# Antibody Fv variants against DinB

The target is damage-inducible protein DinB from Bacteroidota.

Target sequence: MLQDLFSYNQDSNQRLIQAFIENRDQVTPKSIELMSHIINAHHIWNARIGQHKPDFGVWHIHNISDFLALDTSNHENTGIILDQSNLESVLEYKNSRGQFFQNKVSDILFHIINHSTYHRGQIAYDFRLNGVEPIVSDFIFYKR

Starting Fv, numbered sequentially along each chain: VH: EVTLKESGPALVKPTQTLTLTCTFSGFSLSNAAAGLGWIRQPPGKALEWLANIAFADLKFYNPSLKNRLTISKDTSKNQVVLTMTNMDPVDTATYYCARGLLRIFDVWGQGTMVTVSS VL: DIQMTQSPSSLSASVGDRVTITCLASEDIYRGLAWYQQKPGKAPKLLIRAADDLESGVPSRFSGSGSGTDYTLTISSLQPEDFATYYCQQSYEDSATFGGGTKVEIK

This is the structural model for those sequences.
């Protein structure tokens, strides 16, 4: 299930990234911020699970030209996690303020997909307000 | 362990073409976020970025030099090659290759000094 | 191209001093800023990425701060091994522009 969801997530992100590239003169700073946030959050969660230091903060702004490489790297790293981790194990981690949290790895992985889907919805709304055609990213269409 | 080593001529005559090779090990340019860049430093002067090559053969050049520069890779040999045409004495510098993660250069070669004179 | 203006171009300081080096970008670089240390005859060494993220193995007396166009490298208590030239570099745009450098000399 999770492998299919991440294949969907990557497909959706890459089609959205192509829309950013094709419409770079029309997309807004807000949409760029939201896409950067999707990418950063996925990277940070991968890093937490893998016990590595993240390369950037959750609100870091990326150039549009970096989106594809970053998204591809995120999904490659998630693939390693899916292959090598006990998904029922509990991860302990700290936020930026040093507060401890615990979550199952499987719940974290689902959160990455759910969080990405939420913010892609915000981007679709912003695209429509600014004359950019939103991508079609319903999960059921991916599964047909 | 990541290593990088620059090789090429120490002396080039004005108008000639410079070819520099960076031989690397311990990482792959097949990683989508990884890249390799060339940076030069004239004696006593600041660092100047020249070019980057990244995953999927994306290439970026310093705009002031772009018509003189060509960057390419040979992944079978773990090499990146920089070619710079129409060399001039002002191009005398130490030339570095460096590994980049999104243009953040975390590992550098030792550099190679290139002198351009008659 | 995003231009990076680094100041001062040189400074003299004593061991134990607090040293501050500034870097101004011509436009917002969204904390896409790195700091490098270079000693004579050596290649540059990465100290800080993403404006404030210290590289592994770099002493904690080094710190970075800033946002927007204004960025700062601070050495809280200068040590003998810190006499070097320091460069900022924006990593936001494809051009990878460097600052002009700051030479830190012992007084």
């Amino acid at each position: 299930m999770l492998q299919d969801l991440f294949s969907y997530n990557q497909d959706s992100n890459q089609r959205l990234i192509q829309a950013f590239i094709e419409n770079r003169d029309q997309v807004t700073p807000k949409s760029i911020e939201l896409m950067s946030h999707i990418i950063n959050a996925h990277h940070i969660w991968n890093a937490r699970i893998g016990q590595h230091k993240p390369d950037f903060g959750v609100w870091h702004i990326h150039n549009i030209s970096d989106f594809l490489a970053l998204d591809t790297s995120n999904h490659e790293n998630t693939g390693i996690i899916l292959d090598q981790s006990n998904l029922e194990s509990v991860l302990e981690y700290k936020n930026s303020r040093g507060q401890f949290f615990q979550n199952k790895v499987s719940d974290i992985l689902f959160h990455i997909i759910n969080h990405s889907t939420y913010h892609r919805g915000q981007i679709a709304y912003d695209f429509r307000l600014n004359g950019v055609e939103p991508i079609v990213s319903d999960f059921i269409f991916y599964k047909r | 362990e990541v290593t990088l080593k620059e090789s090429g001529p120490a002396l080039v005559k004005p108008t000639q073409t410079l070819t520099l090779t960076c031989t690397f090990s311990g990482f792959s340019l097949s990683n989508a976020a990884a890249g390799l860049g060339w940076i030069r430093q004239p004696p006593g002067k600041a660092l100047e970025w020249l070019a980057n090559i990244a995953f999927a053969d994306l290439k970026f050049y310093n705009p002031s030099l772009k018509n003189r520069l060509t960057i390419s890779k040979d992944t079978s040999k773990n090499q990146v090659v920089l070619t710079m045409t129409n060399m001039d004495p002002v191009d005398t510098a130490t030339y570095y290759c460096a590994r980049g993660l999104l243009r953040i250069f975390d590992v550098w070669g030792q550099g190679t000094m290139v002198t351009v004179s008659s | 191209d995003i231009q990076m203006t680094q100041s001062p171009s040189s400074l003299s300081a004593s061991v134990g001093d607090r040293v501050t080096i500034t870097c101004l970008a011509s436009e917002d670089i969204y904390r896409g800023l790195a700091w490098y240390q270079q000693k004579p005859g050596k290649a540059p060494k990465l100290l800080i990425r993403a404006a404030d993220d210290l590289e592994s193995g770099v002493p904690s007396r080094f710190s970075g701060s800033g946002s927007g166009t204004d960025y700062t490298l601070t050495i809280s208590s200068l040590q003998p091994e810190d006499f070097a030239t320091y460069y900022c570099q924006q990593s936001y745009e494809d051009s990878a522009t460097f600052g002009g450098g700051t030479k830190v000399e012992i007084k």

All structures and binding changes described here are computed predictions, not laboratory measurements.

## Variant 1

Heavy-chain L102F + light-chain D53T ranks far lower than the start, which remains the incumbent. Heavy-chain L102, in CDR-H3, rests against target helix residues D66 and L70, while light-chain D53, in CDR-L2, only grazes target K53, P54 and D55. The variant cannot be placed reliably on the target. A rigid aromatic ring may fit poorly where leucine sits, but either edit could be responsible.

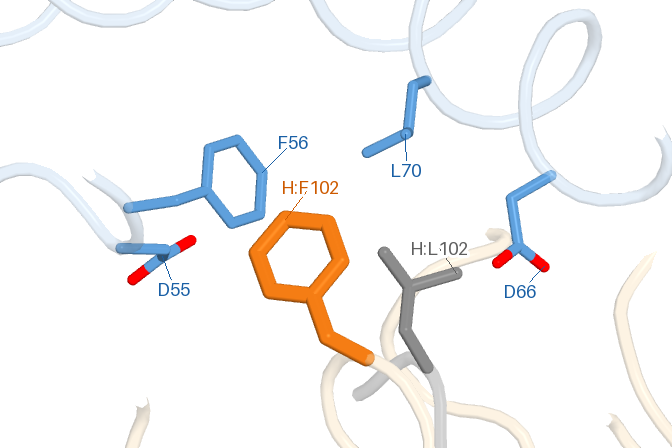
Heavy-chain L102F is overlaid on the incumbent's pose near target D55, F56, D66 and L70, with the old side chain gray, the new one orange and target residues blue. The close-ups each come from a single predicted structure, whose polar contacts are dashed; the discussion ignores those that don't recur across predictions.

## Variant 2

Light-chain Y30G + R31K is predicted to be very harmful. In the incumbent's CDR-L1, Y30 lies against target I61 and R31 brushes target H60. No dependable binding arrangement emerges after the edits. Lysine keeps the positive charge, whereas glycine removes a whole ring and loosens the backbone, making Y30G the likelier cause.

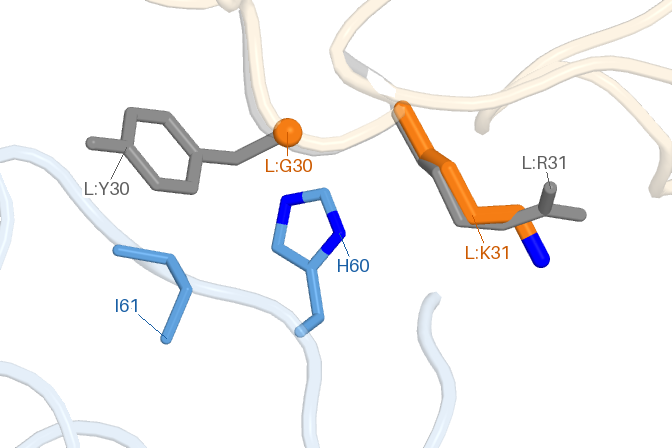
Light-chain Y30G + R31K is overlaid on the incumbent's pose beside target H60 and I61.

## Variant 3

Heavy-chain L101V + light-chain A50Y ranks higher and becomes the incumbent. Both original residues only skim target D55. Heavy-chain V101, in CDR-H3, has no consistent contact, while light-chain Y50, in CDR-L2, meets the rings of target F56 and H60. Elsewhere, heavy-chain F55 gains contact with target L68, and light-chain R49 loses its salt bridge to target D55. The new aromatic packing looks attractive, but this comparison cannot credit either edit.

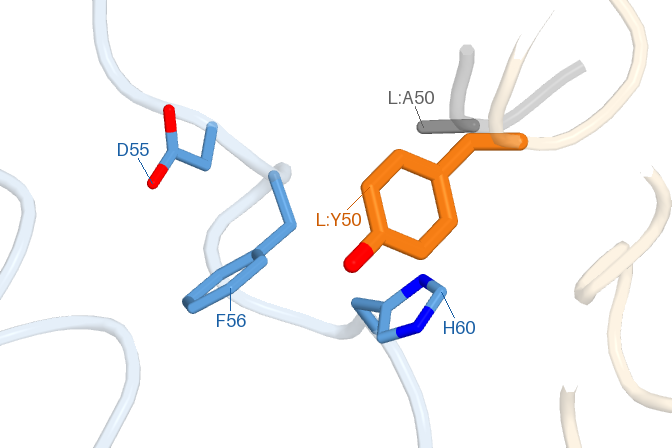
Light-chain A50Y is shown with target D55, F56 and H60.

## Variant 4

With heavy-chain A32R + R103Y, predicted affinity is much lower. Heavy-chain A32, in CDR-H1, nestles against target helix residues A69, T72 and S73, and heavy-chain R103, in CDR-H3, forms a salt bridge with target D66. The variant's placement is uncertain. Arginine may crowd the helix, and tyrosine cannot replace the lost charge.

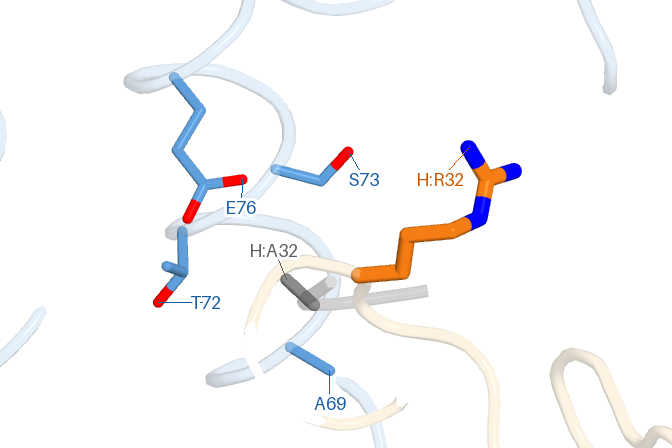
Heavy-chain A32R is superimposed on the incumbent's pose near target A69, T72, S73 and E76.

## Variant 5

Heavy-chain A32S + light-chain Y30N ranks far lower. Serine adds a hydroxyl where alanine meets the target helix, and asparagine replaces the ring against target I61 with a short amide. Both make a packing surface more polar, which could be costly, although there is no trustworthy complex to inspect.

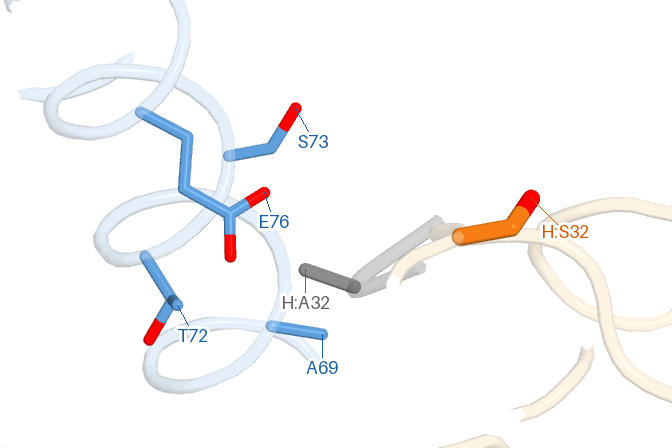
Heavy-chain A32S is overlaid on the incumbent's pose near target A69, T72, S73 and E76.

## Variant 6

Heavy-chain F55L is predicted to be harmful. This CDR-H2 phenylalanine covers target L68, A69 and T72, whereas leucine just reaches T72. The Fv shifts, and light-chain Y92 loses its backbone hydrogen bond to target N63. Leucine's shorter, branched shape may suit this patch poorly, with effects that extend to the other chain.

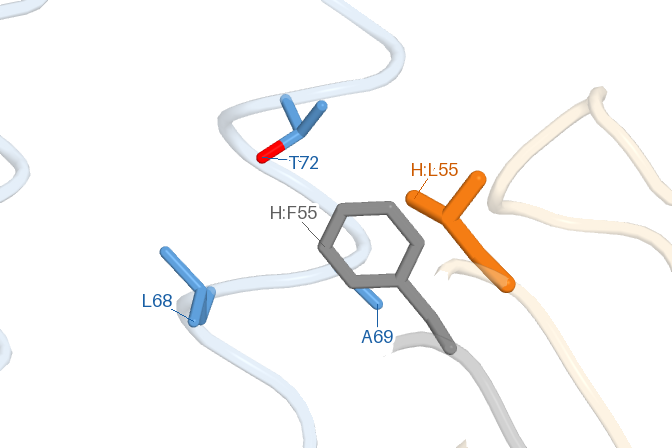
Heavy-chain F55L appears beside target L68, A69 and T72.

## Variant 7

Predicted affinity is far lower for heavy-chain L102G + light-chain D53H. In the incumbent, heavy-chain L102 contacts target D66 and L70, and light-chain D53 now forms a salt bridge with target K53. The variant has no reliable docking position. Losing the leucine's nonpolar surface, the aspartate's charge, or both could explain this.

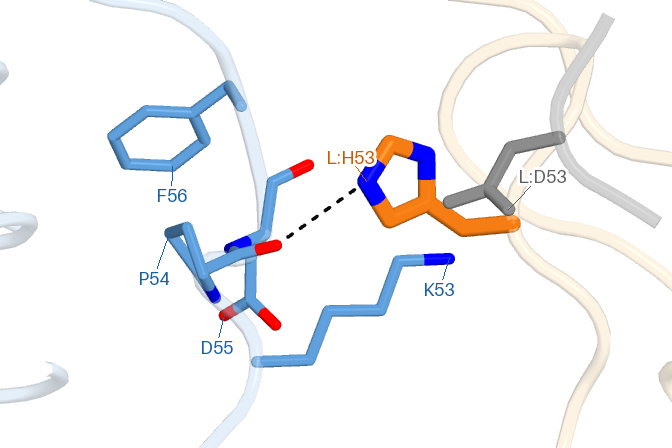
Light-chain D53H is shown with target K53, P54, D55 and F56.

## Variant 8

Light-chain R31Y + E93D ranks much lower. Light-chain R31 has no persistent target partner, and E93, in CDR-L3, only grazes target N63. These sparse contacts do not explain why the variant lacks a credible bound structure.

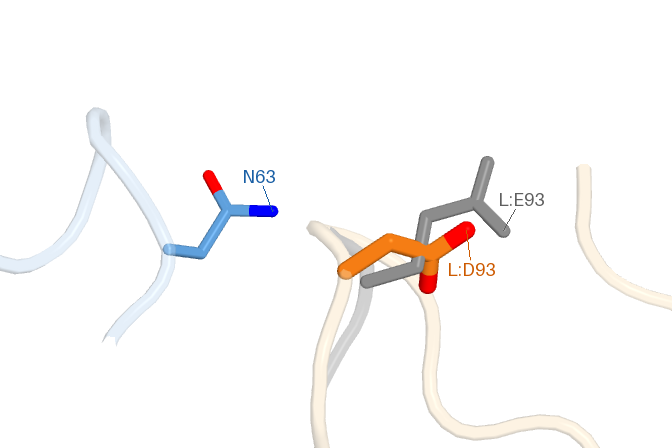
Light-chain E93D appears next to target N63.

## Variant 9

Heavy-chain L102K + light-chain Y30N is predicted to be strongly harmful. The original residues supply packing against target D66 and L70, and against target I61, respectively; the new contacts are uncertain. Lysine could in principle pair with target D66, but its charge may be unwelcome beside L70. Losing the tyrosine, as in variant 5, is another possible cause.

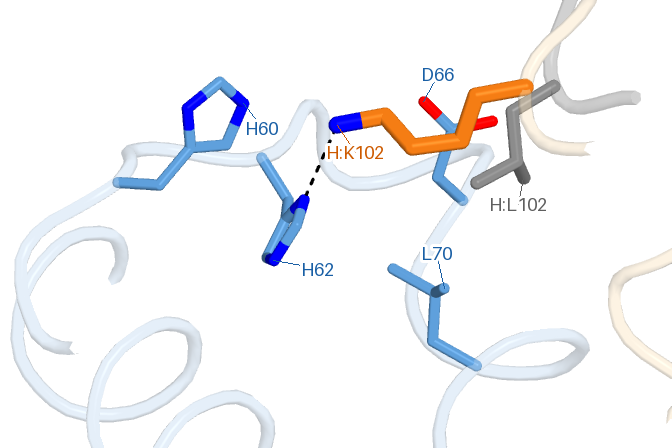
Heavy-chain L102K is shown among target H60, H62, D66 and L70.

## Variant 10

Heavy-chain F55M + light-chain E93Y is predicted to be helpful, and both edits join the incumbent. Heavy-chain M55 keeps only the target A69 portion of the phenylalanine's packing. Light-chain Y93, like the glutamate, hardly reaches target N63, but neighbouring light-chain D94 gains a hydrogen bond to it. Flexible methionine may adapt better than leucine, or removing a negative charge may help near an acidic target surface. The two effects are not separated.

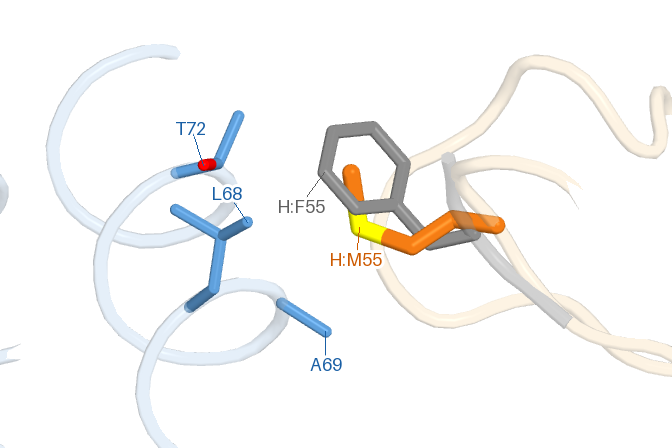
Heavy-chain F55M appears with target L68, A69 and T72.

## Variant 11

Heavy-chain R103S ranks far lower than the new incumbent. Short, neutral serine cannot keep the arginine's salt bridge to target D66, and no convincing complex results. As a single edit, it suggests that this charge pair anchors the interface.

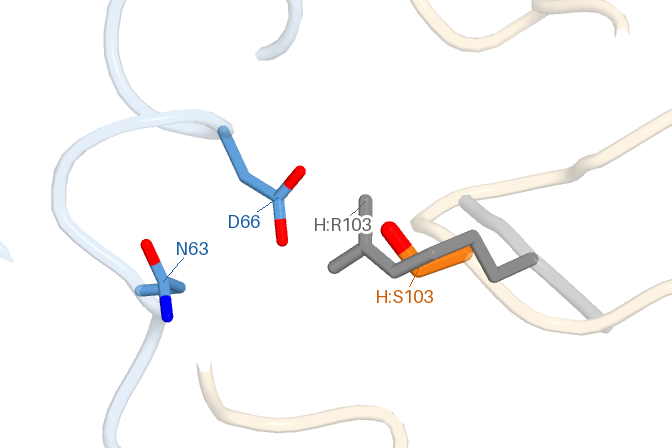
Heavy-chain R103S is shown near target N63 and D66.

## Variant 12

For light-chain R31Y + Y92K, predicted affinity is much lower. Light-chain Y92, in CDR-L3, lies along target I61, H62 and N63 and makes a backbone hydrogen bond to N63. The variant's position is unresolved. Lysine probably cannot reproduce the ring's broad surface, yet R31Y also occurs in variant 8 and may contribute, even though that arginine has no regular contact.

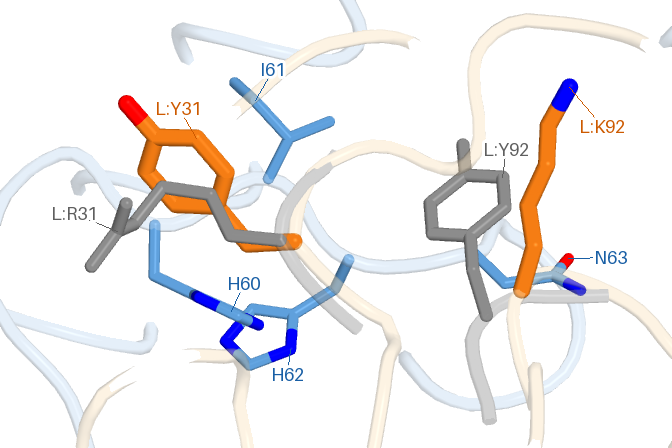
Light-chain R31Y + Y92K is overlaid on the incumbent's pose beside target H60, I61, H62 and N63.

## Variant 13

Heavy-chain A54D + light-chain Y50A is predicted to be very harmful. Heavy-chain A54, in CDR-H2, makes no lasting target contact, while light-chain Y50 leans on target F56 and H60. The pair adds a charge and removes a ring. With no reliable complex, this variant alone cannot show which matters.

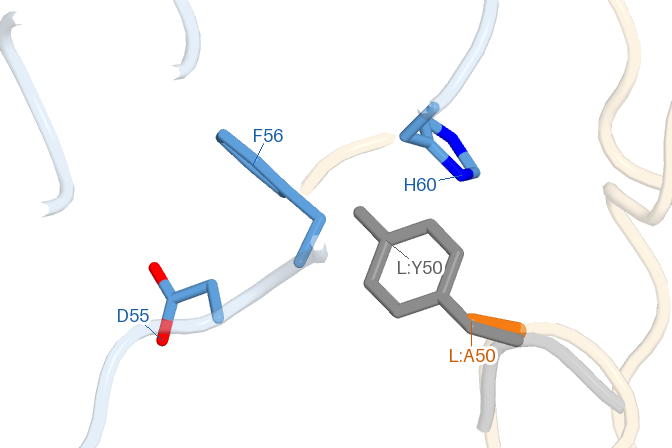
Light-chain Y50A is superimposed on the incumbent's pose near target D55, F56 and H60.

## Variant 14

Heavy-chain R103Q ranks far lower. Glutamine is longer than serine and can donate hydrogen bonds, but it cannot form the salt bridge to target D66, and placement is again uncertain. Polarity alone seems insufficient without arginine's charge and reach.

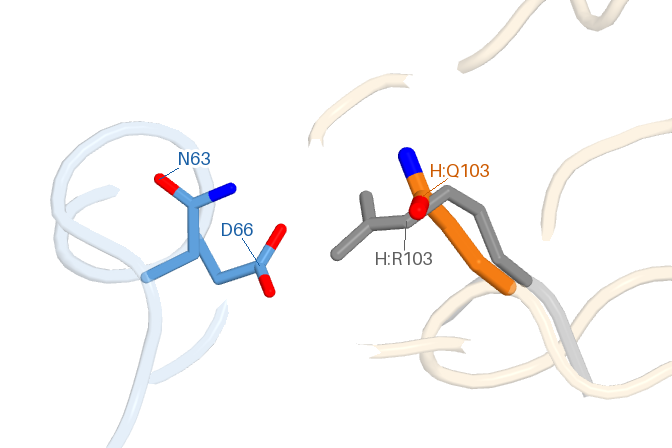
Heavy-chain R103Q appears beside target N63 and D66.

## Variant 15

With light-chain Y50A alone, predicted affinity is much higher, and the variant becomes the incumbent. Alanine gives up the packing on target F56 and H60, merely brushing H60, and light-chain D94 loses its hydrogen bond to target N63. In exchange, heavy-chain N31 hydrogen-bonds to target S73, heavy-chain A32 makes a backbone hydrogen bond to target E76, and heavy-chain V101 meets target D55.

Removing the ring may let the heavy chain settle more closely. In hindsight, heavy-chain A54D is the apparent problem in variant 13, and the tyrosine may not have driven the gain in variant 3.

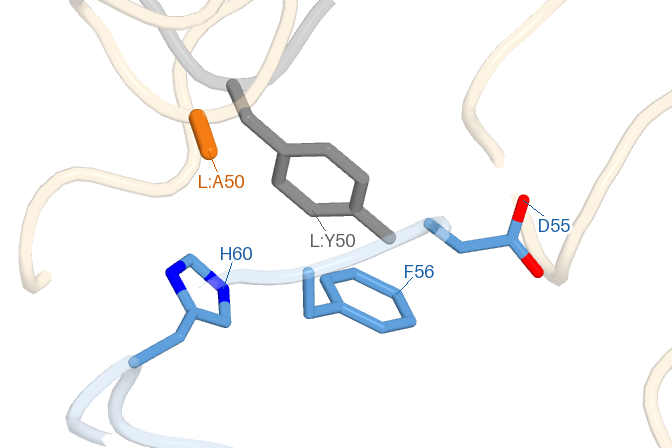
Light-chain Y50A is shown with target D55, F56 and H60.

## Variant 16

Heavy-chain A32S + L102P ranks much lower. Serine loses alanine's helix packing and backbone bond to target E76, only grazing target S73. Proline contacts target F56 instead of D66 and L70. The Fv moves, and light-chain R49 gains a hydrogen bond to the target D55 backbone. Meanwhile, heavy-chain N31 and I104 lose contact with target S73 and F56, respectively, and light-chain Y92 leaves target H62. Either edit could loosen the hold on the helix.

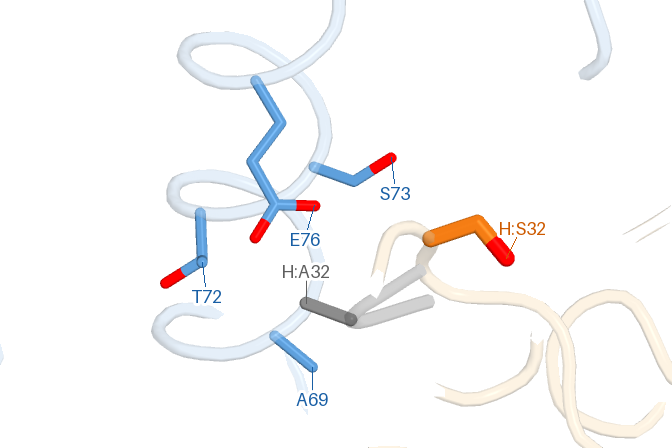
Heavy-chain A32S appears near target A69, T72, S73 and E76.

## The resulting design

Variant 15 is the overall best and ranks far higher than the start. It carries heavy-chain F55M + L101V and light-chain E93Y, with light-chain position 50 back at alanine.

Final sequence: VH: EVTLKESGPALVKPTQTLTLTCTFSGFSLSNAAAGLGWIRQPPGKALEWLANIAMADLKFYNPSLKNRLTISKDTSKNQVVLTMTNMDPVDTATYYCARGVLRIFDVWGQGTMVTVSS VL: DIQMTQSPSSLSASVGDRVTITCLASEDIYRGLAWYQQKPGKAPKLLIRAADDLESGVPSRFSGSGSGTDYTLTISSLQPEDFATYYCQQSYYDSATFGGGTKVEIK

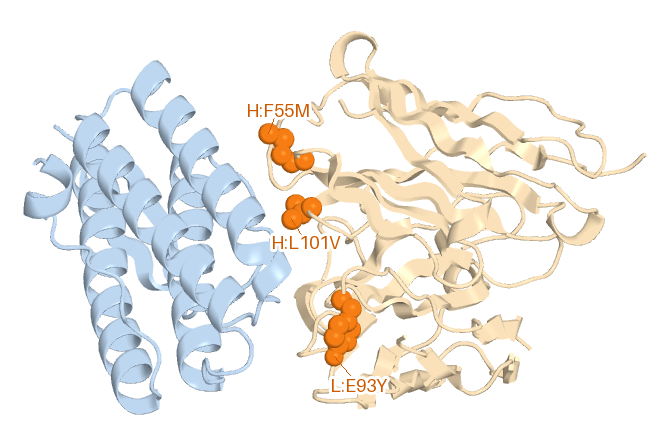
The whole final complex shows the target in pale blue and the Fv in pale orange, with side chains that differ from the start as orange spheres.

## What the predictions favor

Against the target helix, the predictions favor small heavy-chain A32 at target A69, T72 and S73, aliphatic heavy-chain L102 at target D66 and L70, and positive heavy-chain R103 opposite target D66. The arginine has the clearest support, since the other two are only changed in paired edits.

Along the target loop, they favor aromatic light-chain Y30 and Y92 over target I61 to N63, and nonpolar heavy-chain V101 and I104 on target F56. Light-chain framework R49 and CDR-L2 D53 supply charges complementary to target D55 and K53.

They argue against a neutral residue at heavy-chain 103, aspartate at heavy-chain 54, leucine at heavy-chain 55 and, less certainly, tyrosine at light-chain 31. At light-chain 50 they prefer alanine to tyrosine in the final design: extra local packing can come at the expense of the overall fit.